User: I have a nanobody designed against Pseudomonas elongation factor Tu, possibly just one domain of it. Numbering is sequential along each chain.

Target: MMIIALLLDGTPRNGVERGQVLAKPGTINAYSRFEAQIYLIPHEEGGRLSPIHEGWKSQFFFRTLDVTGTCELSSRVQMVEPGQHATVTVTLIAPIAMQPELRFAIREAGRTVGAGVVTRPLS

Starting nanobody: QVQLQESGGGLVQAGGSLRLSCAASGNISSLLGMGWYRQAPGKEREFVAAIITYDSTNYADSVKGRFTISRDNAKNTVYLQMNSLKPEDTAVYYCASGFRRYWGQGTQVTVSS

Folding the sequences together gives this model.
Amino acid sequence: MMIIALLLDGTPRNGVERGQVLAKPGTINAYSRFEAQIYLIPHEEGGRLSPIHEGWKSQFFFRTLDVTGTCELSSRVQMVEPGQHATVTVTLIAPIAMQPELRFAIREAGRTVGAGVVTRPLS
Amino acid sequence: QVQLQESGGGLVQAGGSLRLSCAASGNISSLLGMGWYRQAPGKEREFVAAIITYDSTNYADSVKGRFTISRDNAKNTVYLQMNSLKPEDTAVYYCASGFRRYWGQGTQVTVSS
Repeated sequence: MMIIALLLDGTPRNGVERGQVLAKPGTINAYSRFEAQIYLIPHEEGGRLSPIHEGWKSQFFFRTLDVTGTCELSSRVQMVEPGQHATVTVTLIAPIAMQPELRFAIREAGRTVGAGVVTRPLS
Repeated sequence: QVQLQESGGGLVQAGGSLRLSCAASGNISSLLGMGWYRQAPGKEREFVAAIITYDSTNYADSVKGRFTISRDNAKNTVYLQMNSLKPEDTAVYYCASGFRRYWGQGTQVTVSS
């Protein structure tokens, strides 16, 4: 299996987003949709005052790059309160190289309001 | 299961410094972030500082500029450097993982005037 190297220093190349990870084919692929476990930081700890709901949009920070994404909650979950953990599905506006266990931050206007870990890349 | 062990507490004069350590062991998948909380006698436990994925940090307003949280990933250890200590900082300091999901037993910090 051949390792395909891509630049990660923030200098974009044709078809490669800043912050994309170098990976060999078939081991680490780029995905825009994934399942994750997240923690929503409460306001007294520097996070949000209000819960999040189905369709919540935020910035998902992977390694060096913020990417806009939308959260889908489970059909049995109406909202996630600050201070709670939840399993969510995220759809990003651009693909990110990822595998299970990849950690990310969730940010609003440059402020970290949550954290998560990829549990299952989807598509 | 995550186990957290604090160390570094003690008695210090106002204006002095202490460095707290919190070593984590066990299931790493529960370590989305680590932080410090404190509880003075007769008061509720309050947030002090946290370090999150990619070394993003948050601080309580009362400690901002005086305390610094940092992490050594090779040792699974988080540090709280506490400078310019005041008597008001006297408390039991607790390490927490997952933002209050797992707790250590605490370490006493006493700041004398």

How does it sit?

Expert: Every structure and binding change here is a computer prediction, not a measurement. In the binder's CDR1, Ile28 makes a backbone hydrogen bond to target Arg103, and Leu32 lies on the target's Ala115–Val117 strand. In CDR2, Thr53 and Tyr54 cover target Phe61, Phe62, Arg63, Arg103 and Phe104, while Ile52 and Ser56 meet target Thr112. In CDR3, Phe99 rests on target Tyr39, Arg100 pairs with target Glu44 and Glu45, and Arg101 touches target His85. The binder's framework Tyr37 and Phe47 also meet that Glu45.

User: Does Asn58Asp + Phe99Val give better affinity than this parent sequence?

Expert: No, predicted affinity is far poorer, and no reliable pose emerges. Asp58 in CDR2 may bring a repelling charge near target Glu45, while Val99 lacks the ring that meets target Tyr39.

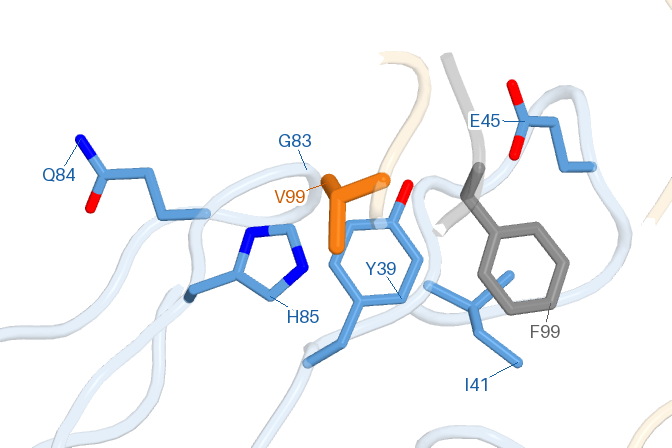
Phe99Val overlaid on the earlier pose near target Tyr39, Ile41 and His85, with the old side chain gray, the new orange and target residues blue. In every panel, a dashed line is a polar contact in that particular model; the text counts only contacts that most of the models share.

User: Does Tyr54Trp + Gly98Arg weaken or strengthen binding?

Expert: It weakens predicted binding. Trp54 still reaches target Phe61 and Arg63 but loses tyrosine's hydrogen bonds to the backbone of target Arg63 and Arg103, perhaps for lack of a hydroxyl. Arg98 in CDR3 only grazes target His85.

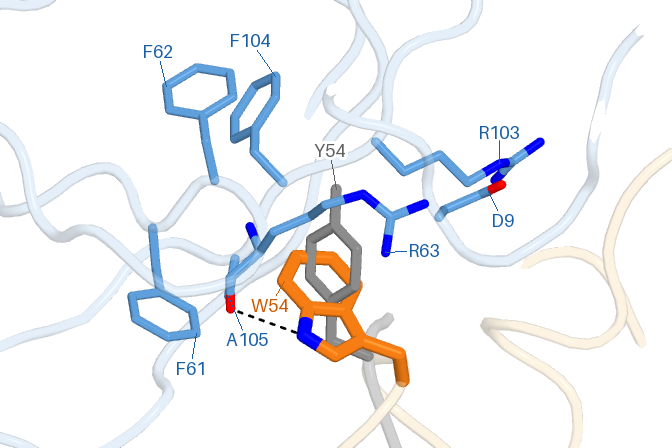
Tyr54Trp with target Phe61, Arg63, Arg103 and Phe104.

User: Is binding better after Tyr54Met + Ser56Ala, or not?

Expert: Not better; it is predicted to be about unchanged, so the parent sequence stays. Met54 has no lasting contact, and Ala56 cannot hydrogen-bond to target Thr112. Compensation may come from binder Ile52, now touching target Ala105 and Ala115, and binder Asn58, now bonding to target Thr112's backbone.

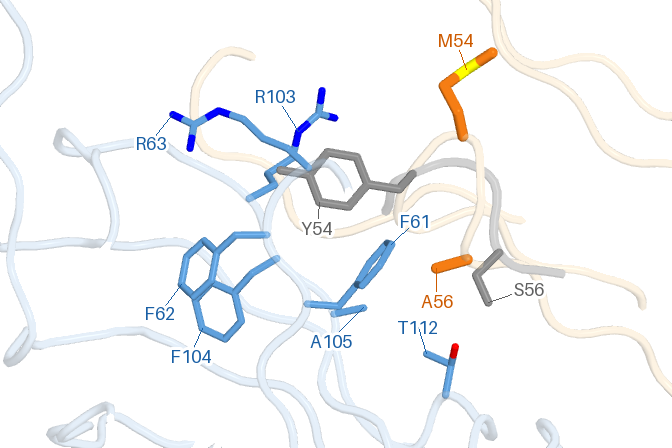
Tyr54Met + Ser56Ala with target Phe61, Arg103 and Thr112.

User: Does Leu31Asp + Gly98Glu improve affinity?

Expert: No, computed affinity is about equal, and neither is kept. Asp31 in CDR1 sits closer to target Arg103, and Glu98 makes a backbone hydrogen bond to target His85. Binder Leu32 loses target Val117, possibly offsetting these gains.

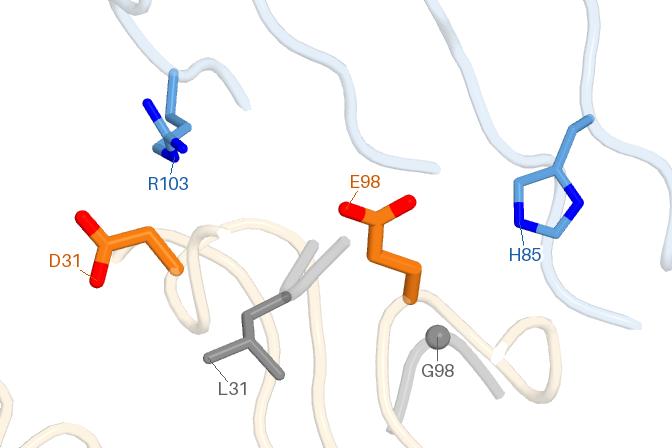
Leu31Asp + Gly98Glu with target His85 and Arg103.

User: Does Ile28Thr + Ile52Glu weaken or strengthen binding?

Expert: It greatly weakens predicted binding, leaving no dependable pose. Threonine could in principle keep Ile28's backbone bond to target Arg103. Glu52 puts a charge where a hydrocarbon meets target Thr112, a plausible but unisolated cause.

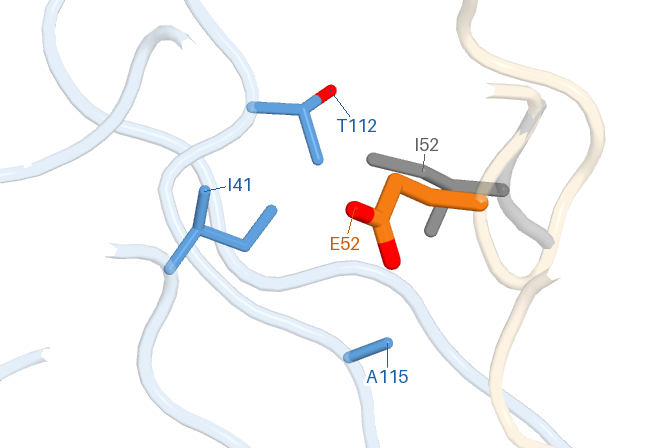
Ile52Glu overlaid on the earlier pose near target Ile41, Thr112 and Ala115.

User: Is binding better after Thr53Val + Ser56Asn?

Expert: Better, yes, in the prediction, and this becomes the parent sequence. Val53 swaps a hydroxyl for a methyl and adds target Ala105 to its contacts with target Arg103 and Phe104, suggesting a good nonpolar fit. Asn56 keeps the hydrogen bond to target Thr112 and also nestles against it. The pose shifts, and binder Arg100 loses target Glu44.

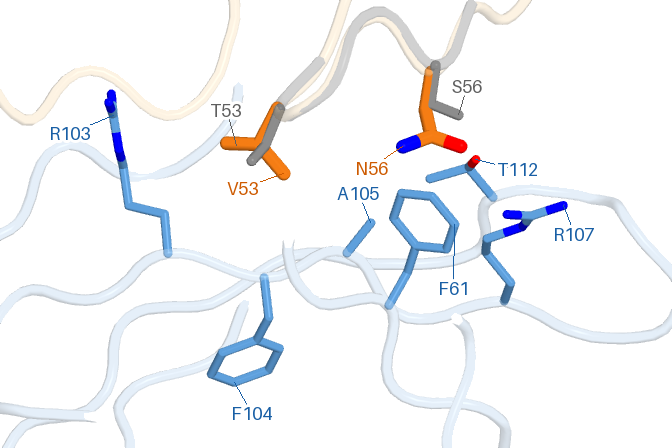
Thr53Val + Ser56Asn near target Phe104, Ala105 and Thr112, with the old binder overlaid on the new pose.

User: Does Asn58Leu + Arg101His give better affinity than the new parent sequence?

Expert: No, predicted affinity is much poorer, with no trustworthy pose. Binder Asn58 in the parent sequence hydrogen-bonds to the backbone of target Glu45 and Thr112, which leucine's side chain cannot do. Binder Arg101 has no stable contact to lose, making position 58 the likelier cause.

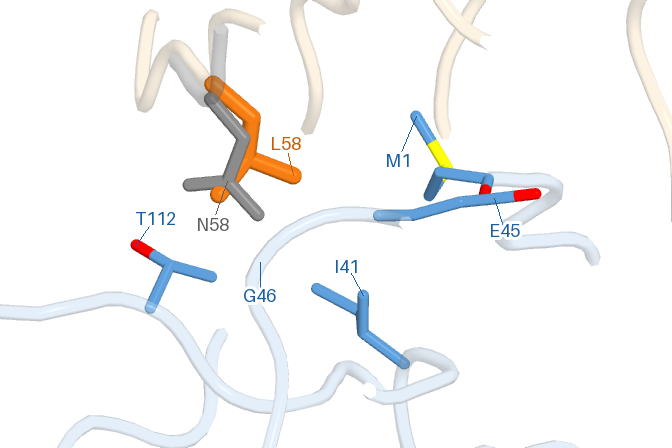
Asn58Leu with target Ile41, Glu45 and Thr112.

User: Does Leu31Gln + Gly98Glu weaken or strengthen binding?

Expert: It strengthens modelled binding, and both substitutions carry forward. As the pose shifts, position 31 trades contact with target Ala5 for a backbone hydrogen bond to target Arg103, and binder Phe99 gains target Ile41. Glu98 holds no lasting contact, so any benefit may be indirect.

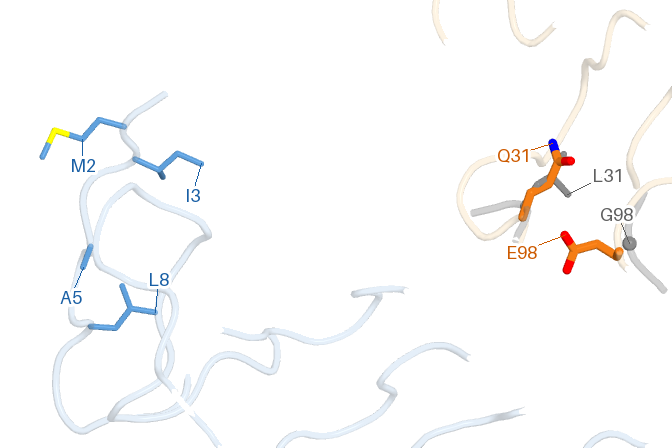
Leu31Gln + Gly98Glu with target Met2, Ile3, Ala5 and Leu8.

User: Is binding better after Ser30Phe + Phe99Asn, or not?

Expert: It is predicted to be far worse. Phe30 in CDR1, like serine, only brushes target Arg103. Small, polar Asn99 gives up target Tyr39, Ile41 and Ala115 as the pose moves, probably leaving that hydrophobic patch poorly covered.

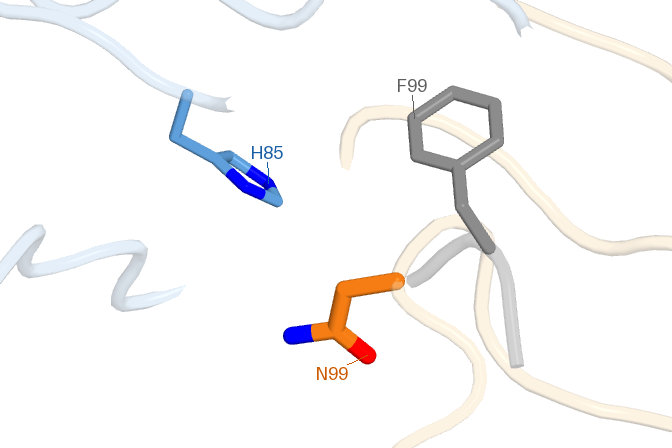
Phe99Asn near target His85, with the old binder overlaid on the new pose.

User: Does Leu32Phe + Phe99Ile improve affinity?

Expert: No, computed affinity is poorer. Phe32 gains target Tyr39 and Val117 but leaves target Arg103. Ile99 keeps target Tyr39 but exchanges target Ile41 and Ala115 for His85. Moving the ring to CDR1 apparently does not replace it in CDR3.

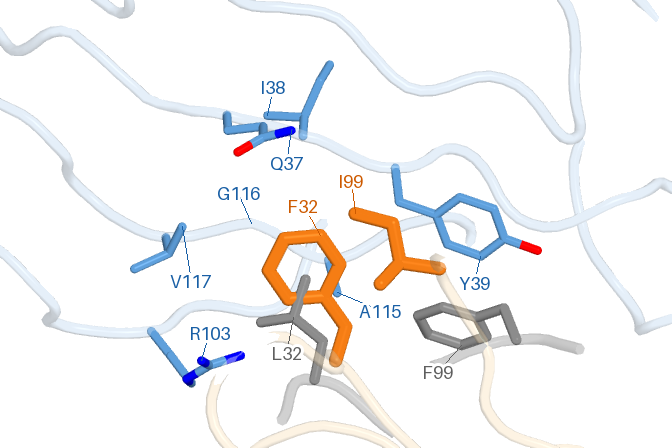
Leu32Phe + Phe99Ile with target Tyr39, Arg103, Ala115 and Val117.

User: Does Leu32Phe + Phe99Leu weaken or strengthen binding?

Expert: It sharply weakens predicted binding. In a shifted pose, Phe32 spreads across more of the target, while Leu99 leaves target Ile41 and Ala115 for Gly83, Gln84 and His85. Only position 99 differs from the previous variant, so side-chain shape there seems to matter.

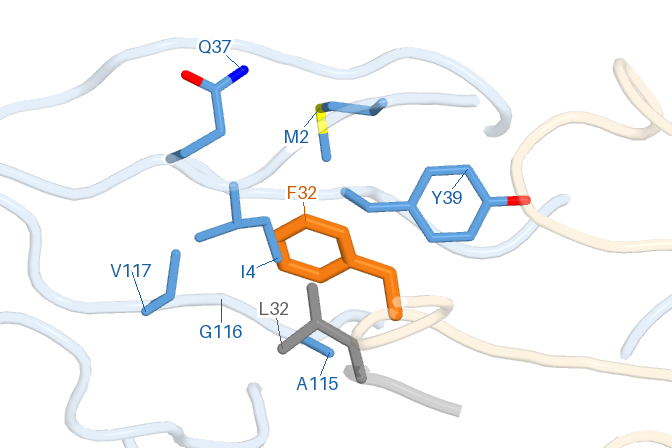
Leu32Phe with target Ile4, Gln37, Tyr39 and Ala115.

User: Is binding better after Tyr54Leu + Phe99Met?

Expert: No, it is expected to be much worse. Leu54 retains only target Phe61, and Met99 only target Tyr39. Both remain hydrophobic but cover less surface. Since an earlier variant tolerates losing Tyr54, position 99 may matter more.

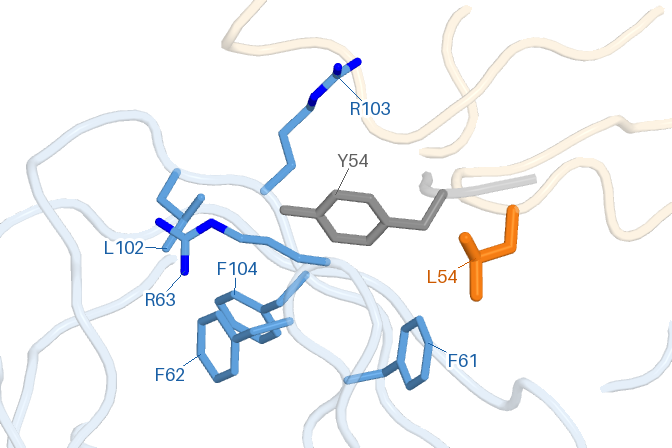
Tyr54Leu with target Phe61, Phe62, Arg63 and Arg103.

User: Does Gly33Gln + Met34Ile give better affinity?

Expert: Yes, predicted affinity is better, making this the parent sequence. Direct contacts explain little: in CDR1, Gln33 just skims target Glu45, and neither old residue nor Ile34 holds a contact. They may settle the loop, since binder Ser29 regains a backbone bond to target Arg103 and binder Leu32 regains target Val117.

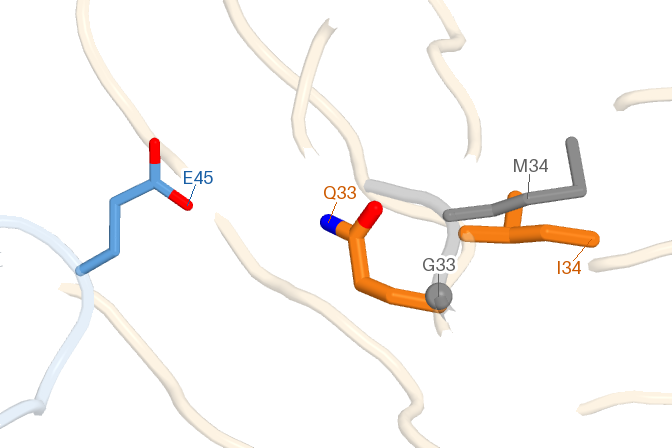
Gly33Gln + Met34Ile with target Glu45.

User: Does Leu32Lys + Asn58Ser weaken or strengthen binding?

Expert: It greatly weakens computed binding. Lys32 leaves the target's Ala115–Val117 strand and could be repelled by target Arg103, which loses its bonds to binder Ser29 and Gln31. The shorter Ser58 reaches target Glu45's backbone but not Thr112's.

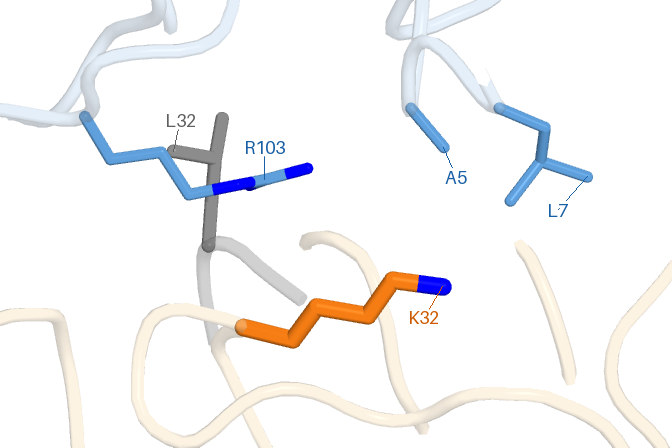
Leu32Lys near target Ala5, Leu7 and Arg103, with the old binder overlaid on the new pose.

User: Is binding better after Asn58Gln + Phe99Asn, or not?

Expert: It is far worse in the prediction. The longer Gln58 keeps the bond to target Thr112's backbone but misses Glu45's, and Asn99 again abandons target Tyr39, Ile41 and Ala115. New contacts from binder Gln33 and Ile52 apparently cannot compensate.

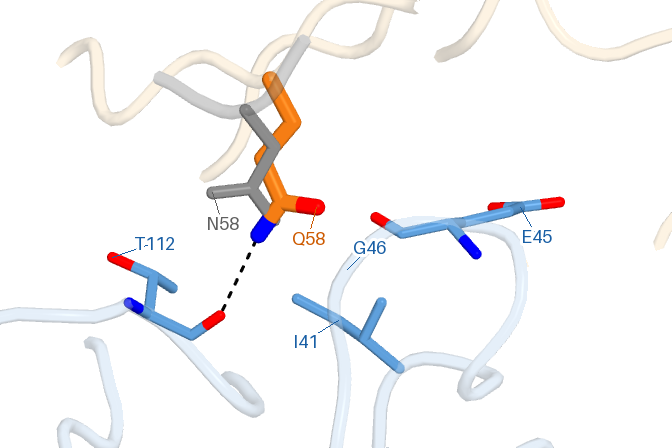
Asn58Gln with target Ile41, Glu45 and Thr112.

User: Does Ile52Leu + Phe99Trp improve affinity?

Expert: No, modelled affinity is much poorer. Leu52 still meets target Thr112, but Trp99 exchanges target Ile41 and Ala115 for His85. The larger ring may not fit: the pose shifts, and binder Ser29, Gln31 and Leu32 all lose target Arg103.

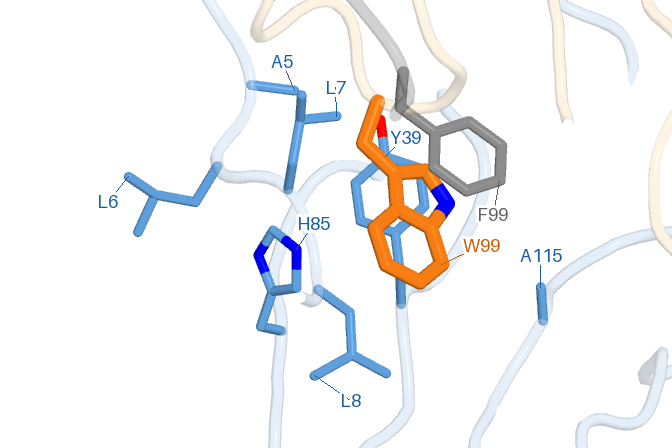
Phe99Trp near target Tyr39, His85 and Ala115, with the old binder overlaid on the new pose.

User: Does Tyr54Arg + Arg100Ser weaken or strengthen binding?

Expert: It weakens predicted binding. Arg54 touches target Arg63 and bonds to its backbone, but loses target Phe61, Phe62 and Arg103. Uncharged Ser100 forfeits the salt bridge to target Glu45. Either loss could contribute.

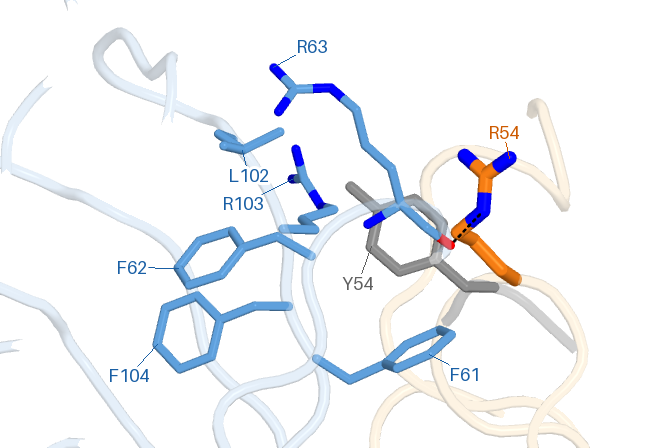
Tyr54Arg with target Phe61, Phe62, Arg63 and Arg103.

User: Is binding better after Phe99Tyr + Arg100Gln?

Expert: No, it is computed to be worse. The pose shifts, and Tyr99 lies against target His85 instead of Tyr39, Ile41 and Ala115, perhaps because its hydroxyl suits that patch poorly. Neutral Gln100 loses the pairing with target Glu45.

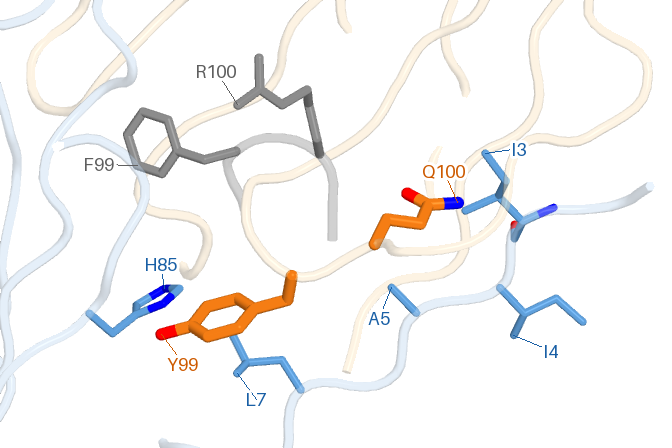
Phe99Tyr + Arg100Gln near target Ala5, Leu7 and His85, with the old binder overlaid on the new pose.

User: Which design comes out best overall?

Expert: The one carrying Leu31Gln + Gly33Gln + Met34Ile + Thr53Val + Ser56Asn + Gly98Glu. It is predicted to bind far better than the start, with a confidently modelled interface.

Final nanobody: QVQLQESGGGLVQAGGSLRLSCAASGNISSQLQIGWYRQAPGKEREFVAAIIVYDNTNYADSVKGRFTISRDNAKNTVYLQMNSLKPEDTAVYYCASEFRRYWGQGTQVTVSS

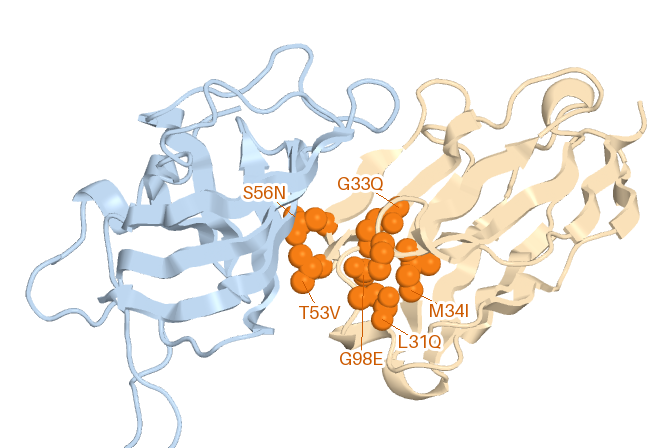
The whole final complex, with the target pale blue, the binder pale orange and side chains that differ from the start as orange spheres.

User: What does this target want from a binder?

Expert: Substitutions come in pairs, so individual roles remain inferences. The predictions favor hydrophobic side chains of the right size on the target's strands: binder Phe99 against target Tyr39, Ile41 and Ala115, binder Leu32 along target Ala115–Val117, and binder Val53 on target Arg103, Phe104 and Ala105. Binder Tyr54 covers target Phe61–Arg63 well, though one variant does without it.

Around these, they favor specific polar partners. Binder Asn58 bridges the backbones of target Glu45 and Thr112, binder Ile52 and Asn56 flank that threonine, and binder Arg100 and Tyr37 hold the glutamate. Backbone bonds from binder Ser29 and Gln31 engage target Arg103.

They disfavor replacing binder Phe99 or Asn58, since every such variant fares worse, even with similar residues. They also argue against adding charge at binder positions 32 or 52, removing it at 100, or enlarging Leu32 merely to touch more surface.